Side-chain substitutions in a minibinder against an N-acetyltransferase domain

A leucine near the end of a target helix, flanked by an alanine and a proline-containing loop, gave this site a small nonpolar patch among several acidic residues. The target was an N-acetyltransferase domain-containing protein, and the binder was a two-helix design of 64 residues.

Target sequence: MDAAMPTEISFRQPTPDDAARCFEIETSAYEGDEAATLEKIATRIALYPEGFVILEADGKIAGFINSGCAFEVVMSDEEFKELVGHDPAAPNAVIMSVVVDPAEQGKGYSKLLMQHFIARMKAMDKKTIHLMCKEAHVPLYARMGYRYTRPSASDHGGMAWHEMVMEL

Starting binder: GEEGEGEGERERRRRMRRIRAKLRAAAALIAAGIAPELGLSEEESKRLRAIFLDIADRIADALQ

This is the structural model for those sequences.
Amino acid sequence: MDAAMPTEISFRQPTPDDAARCFEIETSAYEGDEAATLEKIATRIALYPEGFVILEADGKIAGFINSGCAFEVVMSDEEFKELVGHDPAAPNAVIMSVVVDPAEQGKGYSKLLMQHFIARMKAMDKKTIHLMCKEAHVPLYARMGYRYTRPSASDHGGMAWHEMVMEL
Amino acid sequence: GEEGEGEGERERRRRMRRIRAKLRAAAALIAAGIAPELGLSEEESKRLRAIFLDIADRIADALQ
Repeated sequence: MDAAMPTEISFRQPTPDDAARCFEIETSAYEGDEAATLEKIATRIALYPEGFVILEADGKIAGFINSGCAFEVVMSDEEFKELVGHDPAAPNAVIMSVVVDPAEQGKGYSKLLMQHFIARMKAMDKKTIHLMCKEAHVPLYARMGYRYTRPSASDHGGMAWHEMVMEL
Repeated sequence: GEEGEGEGERERRRRMRRIRAKLRAAAALIAAGIAPELGLSEEESKRLRAIFLDIADRIADALQ
């Protein structure tokens, strides 16, 4: 068995059965209160599977992006993480997390996830994608086409955040 | 429009929004479980989800 064989990468929408595995990845990648709960992940899968992208590596979930849509984007609105105010007809996509299983990090999967997500949002006629990230990641997202807007009022997980937007 | 609202009314409205969100989440989960059992297409599954969400909204309206 040759460990050098190419990894098979694929993308798909979630099903309800994916919630448990996505939650395991979420809690492995984040600490304390930063990680979304199983209930929040299950809700995002059920309410807006079209904005939830799973990356599989060799048939196993290696990471995911999840999102909701809003007419007015307030990144510090913690209720939105439960999709309160989400409307799939709204033109502004809001990323809640981009996460890769720690065991699969360092392989470029978060970039692949983001590239696929951007293509999906364009295909769905979304006008913007919003995210917040830690300061160290601002140059990474800027290279992907996101524009820095402001330091965020959010203190999610006890951290400082920065808001960025991509116009599609 | 209605002029400003008191603190108690704002709190009640936030509570009702959260209850509606919980009802919609539960409805969406039920619809997502039923769709594959019936072999529904993507379009049919979206329609079923919309029906269940409408039911959730009607329940929420009745609780006001």

All structures and outcomes here came from a model's predictions, not from laboratory measurements. Each trial was compared with the reference, meaning the best design up to that point. Substituted residues always belong to the binder.

Trial 1. Arg17 to Val and Lys22 to Glu in the first helix were combined with Leu53 to Phe in the second. On the target, Arg17 had paired with Glu79 and rested on Val84, Lys22 had paired with Glu39, and Leu53 had touched Leu47. The variant was a poorer predicted binder, and it could not be placed with confidence. Charge repulsion at position 22 or crowding at 53 may have contributed, but the three changes could not be separated.

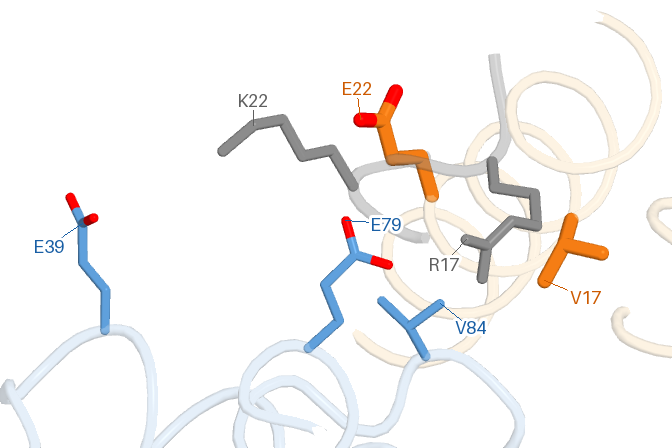
Arg17 to Val and Lys22 to Glu near target Glu39, Glu79 and Val84, with old side chains gray, new ones orange and target residues blue. The close-ups each come from a single predicted structure, whose polar contacts are dashed; the text counts only contacts that most of the models share.

Trial 2. Ala21 to Ser and Pro36 to Ser both fell in the first helix. Ala21 had grazed target Val84, while Pro36 had no regular partner. The modelled interface improved, and this became the reference. Ser21 brushed target Glu82 and Val84, and Ser36 still had no partner. Binder Arg49 gained contact with target Leu47, while binder Ala25 eased off target Thr43. Removing a proline may have relaxed the helix, though neither substitution was tested alone.

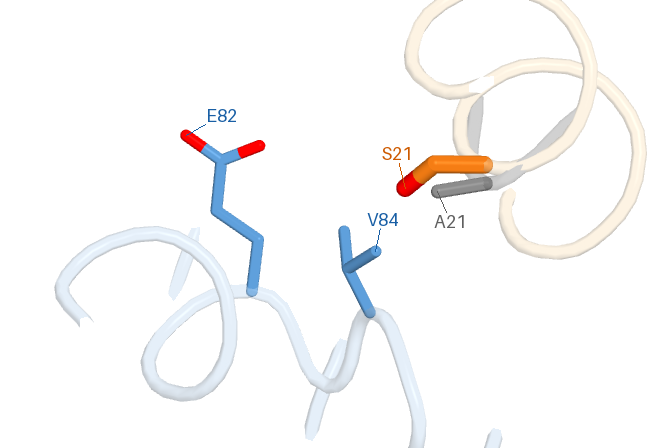
Ala21 to Ser beside target Glu82 and Val84.

Trial 3. The substitutions were Ala28 to Leu, Leu29 to Phe and Glu42 to Gln. Ala28 had nestled against target Ala46 and Leu47, Leu29 had touched Ala46, and Glu42 had skimmed Gln13. The predicted effect was strongly negative. No reliable pose emerged, possibly because two enlarged neighbours held the first helix away from the target.

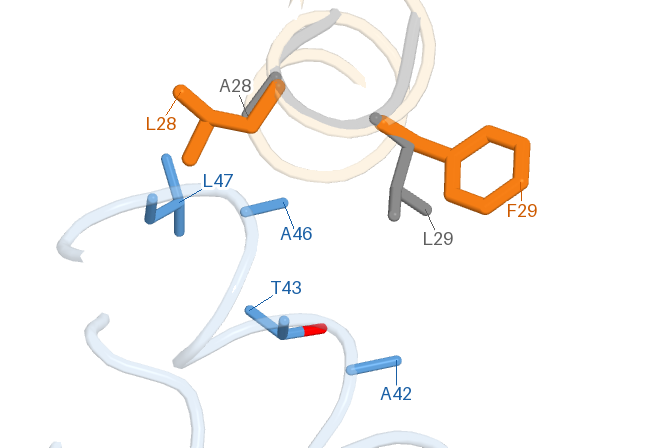
Ala28 to Leu and Leu29 to Phe, laid onto the earlier pose, with target Ala42, Thr43, Ala46 and Leu47.

Trial 4. Arg17 to Trp was paired with Arg49 to Glu. Arg17 had contacted target Glu79 and Val84, and Arg49, in the second helix, had lain over target Leu47 and Pro49 while forming a salt bridge with Glu50. The variant was far inferior by the score, and its placement was uncertain. Putting an acid opposite Glu50 was a plausible cause, although the bulky tryptophan could also have interfered.

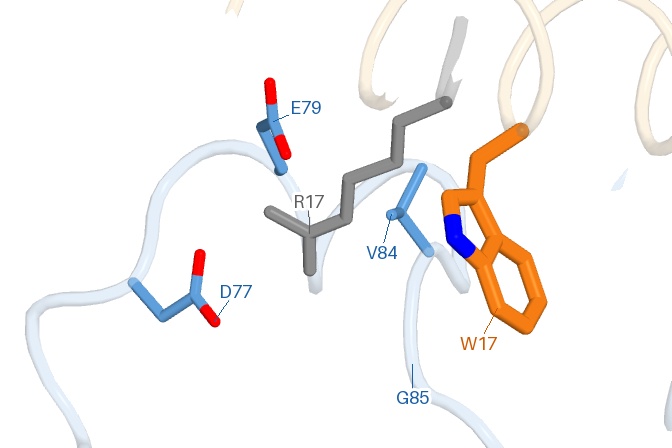
Arg17 to Trp near target Asp77, Glu79, Val84 and Gly85.

Trial 5. Leu38 to Lys changed a residue with no lasting target contact, and Glu42 to Leu changed one at the fringe of target Gln13. The pair was predicted to strengthen binding and was carried forward. Lys38 remained unengaged, and Leu42 only grazed Gln13. Elsewhere, binder Arg18 gained a salt bridge to target Glu79, and binder Ser21 settled onto Val84. A more positive binder may have suited this acidic site, but the local contacts explained little.

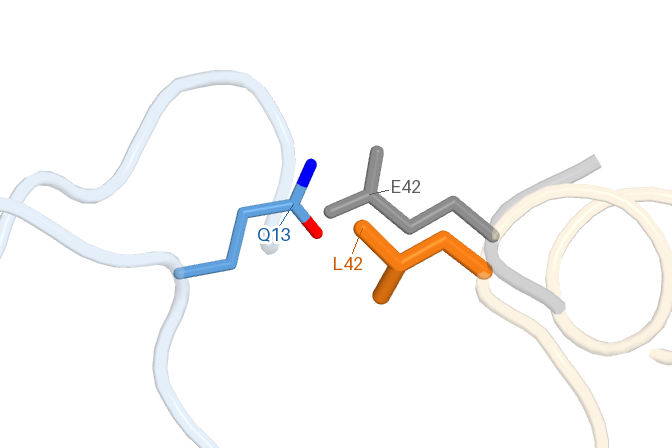
Glu42 to Leu next to target Gln13.

Trial 6. Gly1 to Glu, at the binder's N-terminus, came with Ala50 to Asp in the second helix. Neither original residue had a consistent target partner. The modelled interface deteriorated. The new acids found no partners either, though binder Lys46 came to rest on target Glu50 and binder Arg49 left target Pro49. These shifts gave no clear reason for the result.

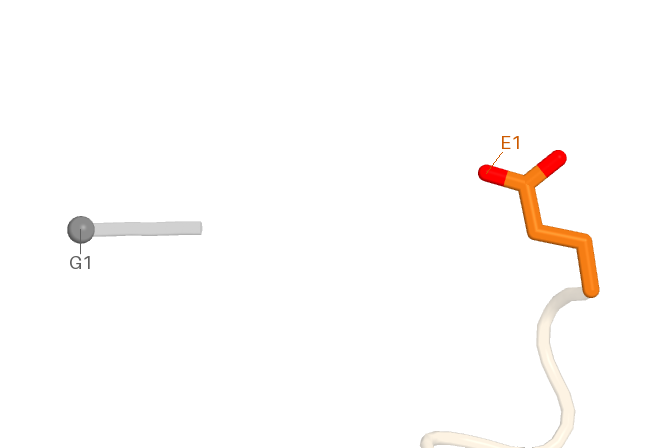
Gly1 to Glu, with the old binder laid onto the new pose and no target residue close enough to draw.

Trial 7. Ala25 to Leu and Leu29 to Phe enlarged side chains one helical turn apart. Ala25 had lightly touched target Thr43 and Leu47, and Leu29 had sat on Ala42 and Ala46. The predicted effect was negative. Leu25 pressed on both its neighbours, and binder Arg24 gained a hydrogen bond to the backbone of target His86. However, Phe29 kept only Ala46, and binder Arg49 lost Leu47. Extra bulk seemed to add contact in one place at the expense of another.

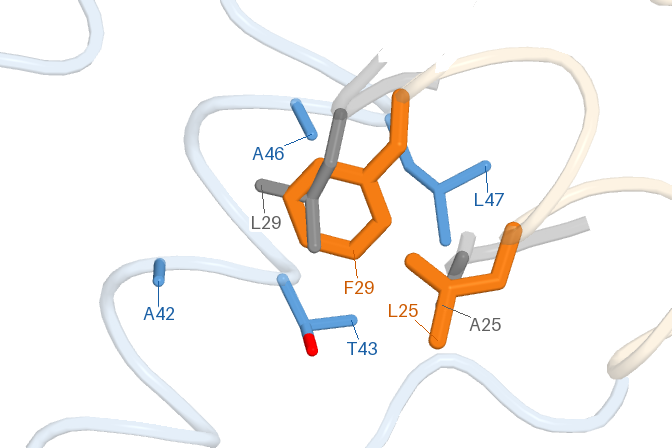
Leu29 to Phe and Ala25 to Leu against target Ala42, Thr43, Ala46 and Leu47.

Trial 8. Lys22 to Arg was tried alone, at a first-helix position that no longer held a steady target contact in the reference. Predicted binding was essentially unchanged, so the reference stayed. Arg22 kept the positive charge and likewise found no partner.

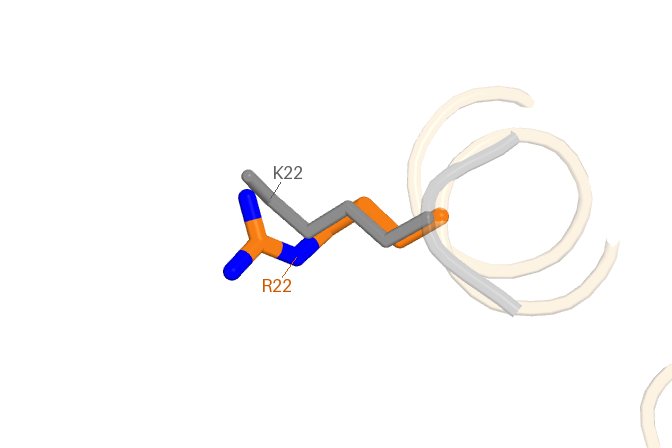
Lys22 to Arg, with no target residue within drawing range.

Trial 9. Met16 to Gln altered a first-helix residue that had not engaged the target. The variant was about level by the score and was not kept. Gln16 also stayed clear of the target, which probably explained why a more polar side chain mattered so little.

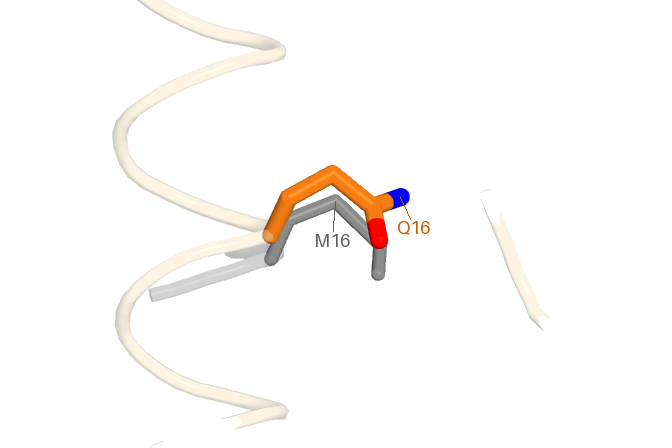
Met16 to Gln, with no target residue near enough to show.

Trial 10. Leu53 to Tyr was the only substitution, at the second-helix position that leaned on target Leu47. The result was a much poorer predicted binder, with no dependable pose. A rigid aromatic ring probably fitted this contact less well than leucine, which would also be consistent with Phe53 in trial 1.

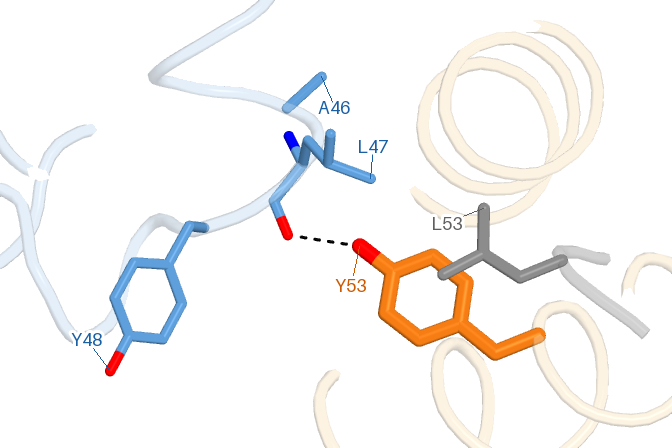
Leu53 to Tyr by target Ala46, Leu47 and Tyr48.

Trial 11. Arg17 to Ser was combined with Lys22 to Arg and Ala50 to Asp. Of the old residues, only Arg17 had regular contacts, with target Glu79 and Val84. The variant was superior by the score and became the reference. None of the new side chains held a steady contact. Binder Lys46, however, gained a hydrogen bond to target Gln13 and contact with Glu50, while binder Arg49 gave up Pro49 and hydrogen-bonded to the backbone of Leu47.

The second helix may have seated better, but no single substitution could be credited. The Arg17 salt bridge was evidently dispensable here, and Asp50 had now appeared in both a losing and a winning combination.

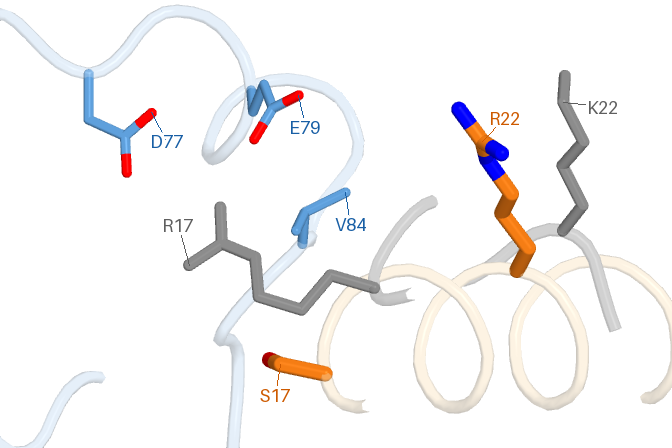
Arg17 to Ser and Lys22 to Arg, with target Asp77, Glu79 and Val84.

Trial 12. Ser45 to Thr added a methyl group to a second-helix residue that had lacked a stable target contact. The predicted effect was positive, and the substitution was kept. Thr45 lay against target Pro16. Because this was the only change, the gain could be assigned to it, most likely through the methyl group meeting the nonpolar proline ring.

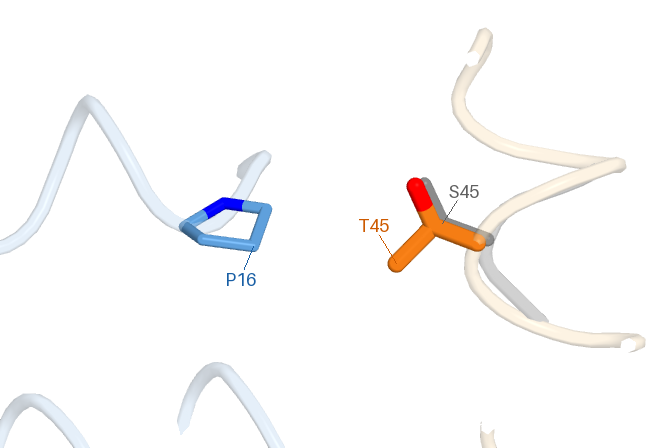
Ser45 to Thr beside target Pro16.

Trial 13. Ser36 to Arg came with Leu42 to Val. In the current reference, Ser36 had hydrogen-bonded to target Asp17, and Leu42 had rested on Gln13. The pair was predicted to weaken binding greatly. Arg36 formed a salt bridge with Asp17, but the shorter Val42 lost Gln13. Binder Thr45 left Pro16, binder Leu29 traded Thr43 for Ala46, and binder Arg22 lost a salt bridge to Glu79 that the reference had by then acquired. One new ion pair apparently could not offset the wider disturbance.

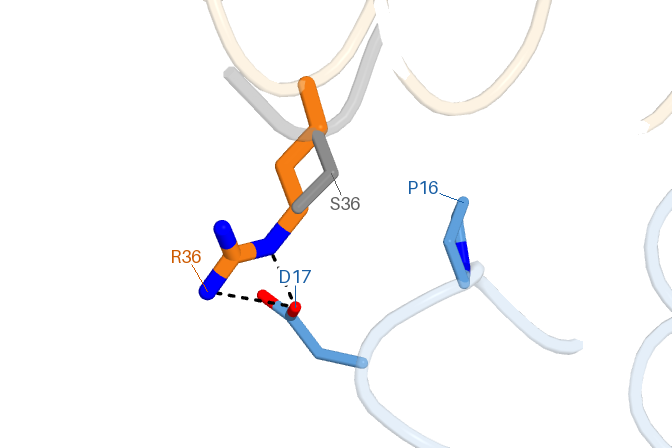
Ser36 to Arg near target Pro16 and Asp17.

Trial 14. Leu42 to Phe and Arg49 to His both altered the second helix. Leu42 had touched target Gln13, while Arg49 had lain on Leu47, hydrogen-bonded to its backbone and paired with Glu50. The modelled interface deteriorated sharply, leaving no trustworthy pose. Histidine, shorter and mostly uncharged, was unlikely to do all of arginine's jobs, and Phe42 may have added crowding.

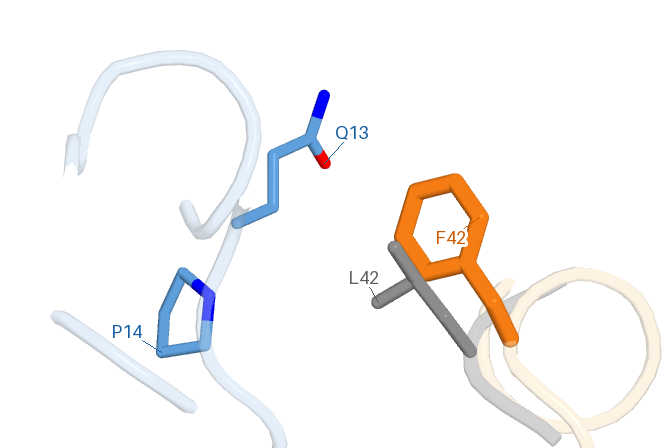
Leu42 to Phe, laid onto the earlier pose, with target Gln13 and Pro14.

Trial 15. Ala28 to Val and Leu29 to Tyr changed adjacent first-helix residues. Ala28 had fitted against target Ala46 and Leu47, and Leu29 against Ala42 and Thr43. This was a far poorer predicted binder, and its position was unresolved. Since an aromatic residue at 29 had still allowed a pose in trial 7, limited room at 28 was a reasonable but unproven explanation.

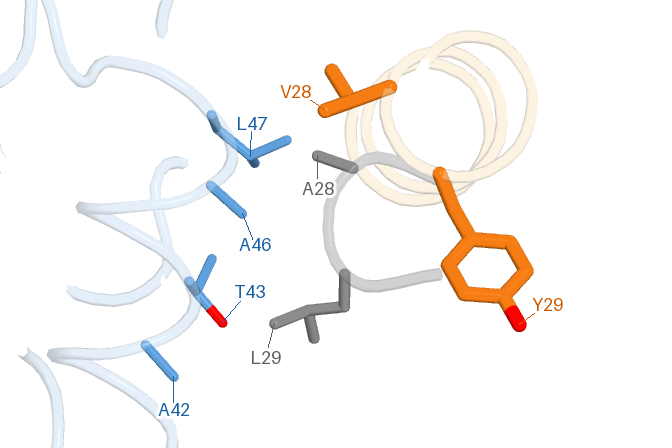
Ala28 to Val and Leu29 to Tyr facing target Ala42, Thr43, Ala46 and Leu47.

Trial 16. Leu29 to Glu was tried with Arg49 to Tyr. Leu29 had covered target Ala42 and Thr43, and Arg49 had linked Leu47 and Glu50. The predicted effect was large and negative, with no convincing placement. Glutamate would have put a charge on a largely nonpolar contact, and tyrosine could not form the salt bridge, so either might have been responsible.

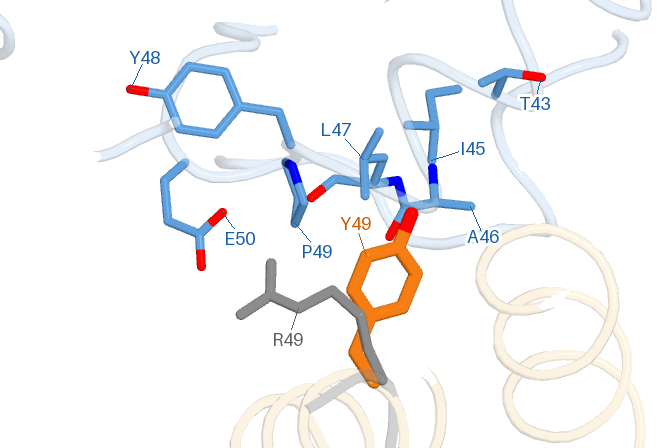
Arg49 to Tyr, laid onto the earlier pose, near target Ala46, Leu47, Pro49 and Glu50.

Trial 17. Arg49 to Gln and Leu53 to Phe changed two residues that had shared target Leu47, with Arg49 also reaching Glu50. The variant was markedly inferior by the score and could not be reliably positioned. Glutamine could donate hydrogen bonds but lacked arginine's charge and reach, and the ring at 53 probably fitted poorly, as suggested by trial 10.

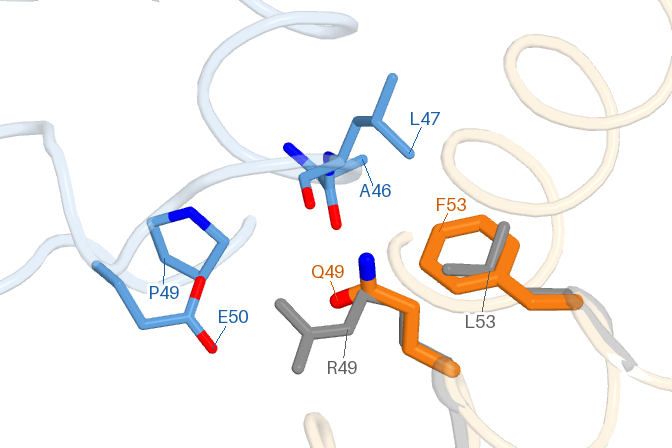
Arg49 to Gln and Leu53 to Phe, laid onto the earlier pose, with target Ala46, Leu47, Pro49 and Glu50.

Trial 18. Arg18 to Trp, Ala28 to Phe and Arg49 to Trp introduced three aromatic residues. On the target, Arg18 had touched Glu79 and Val84, Ala28 had touched Ala46 and Leu47, and Arg49 had engaged Leu47 and Glu50. The combination was predicted to weaken binding severely, and no credible pose remained. Crowding and the loss of two positive charges were both plausible causes.

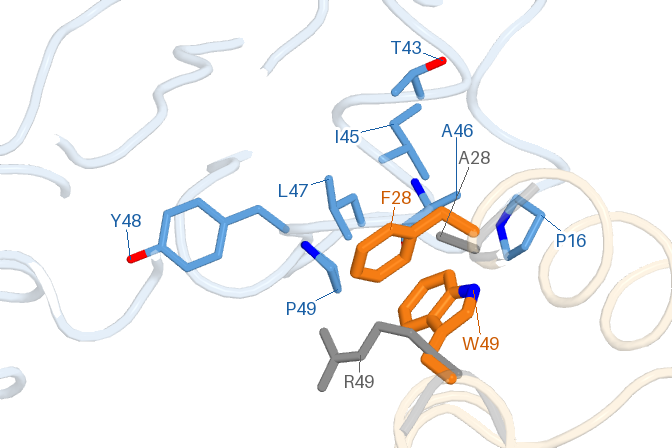
Arg49 to Trp and Ala28 to Phe, laid onto the earlier pose, near target Pro16, Thr43, Ala46, Leu47 and Pro49.

The best design overall came from trial 12 and was a far better predicted binder than the start, with a confidently modelled interface. It carried Arg17 to Ser, Ala21 to Ser, Lys22 to Arg, Pro36 to Ser, Leu38 to Lys, Glu42 to Leu, Ser45 to Thr and Ala50 to Asp.

Final binder: GEEGEGEGERERRRRMSRIRSRLRAAAALIAAGIASEKGLSLEETKRLRDIFLDIADRIADALQ

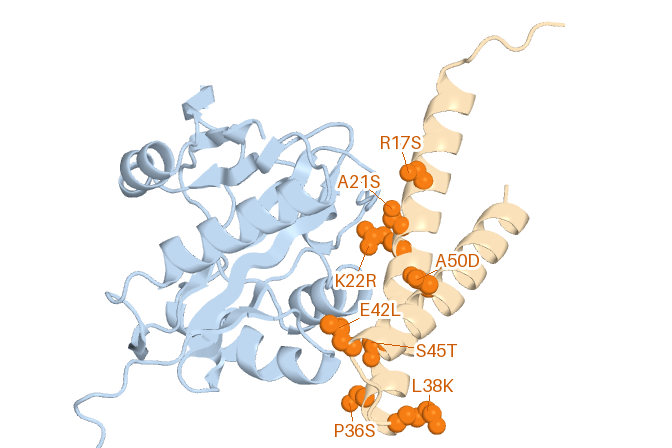
The final complex, with the target pale blue, the binder pale orange and side chains that differ from the start as orange spheres.

At the centre, the predictions favored a close fit around target Leu47 and its helix: a small alanine at binder position 28, leucines at 29 and 53, and an arginine at 49 to cover Leu47, bond to its backbone and pair with Glu50. Every variant that replaced Ala28 or Arg49 lost a reliable pose, though always alongside other substitutions.

At one edge, they favored modest side chains, with binder Ala32 and Thr45 on target Pro16, Ser36 bonded to Asp17, and Leu42 on Gln13. Binder Lys46 also bonded to Gln13 and lay over Pro49 and Glu50, despite the like charge of nearby target Arg120. At the other edge, binder Arg18 rested on target Glu79 and Val84, Arg22 paired with Glu79 and Glu82, and Ser21 touched Val84 and bonded to the backbone of Gly85.

The predictions argued against extra bulk at 25 and 28, rings or an acid at 29, aromatic residues at 53, and giving up the arginine at 49. Of these, only tyrosine at 53 was tested alone, so the others remained inferences from combinations.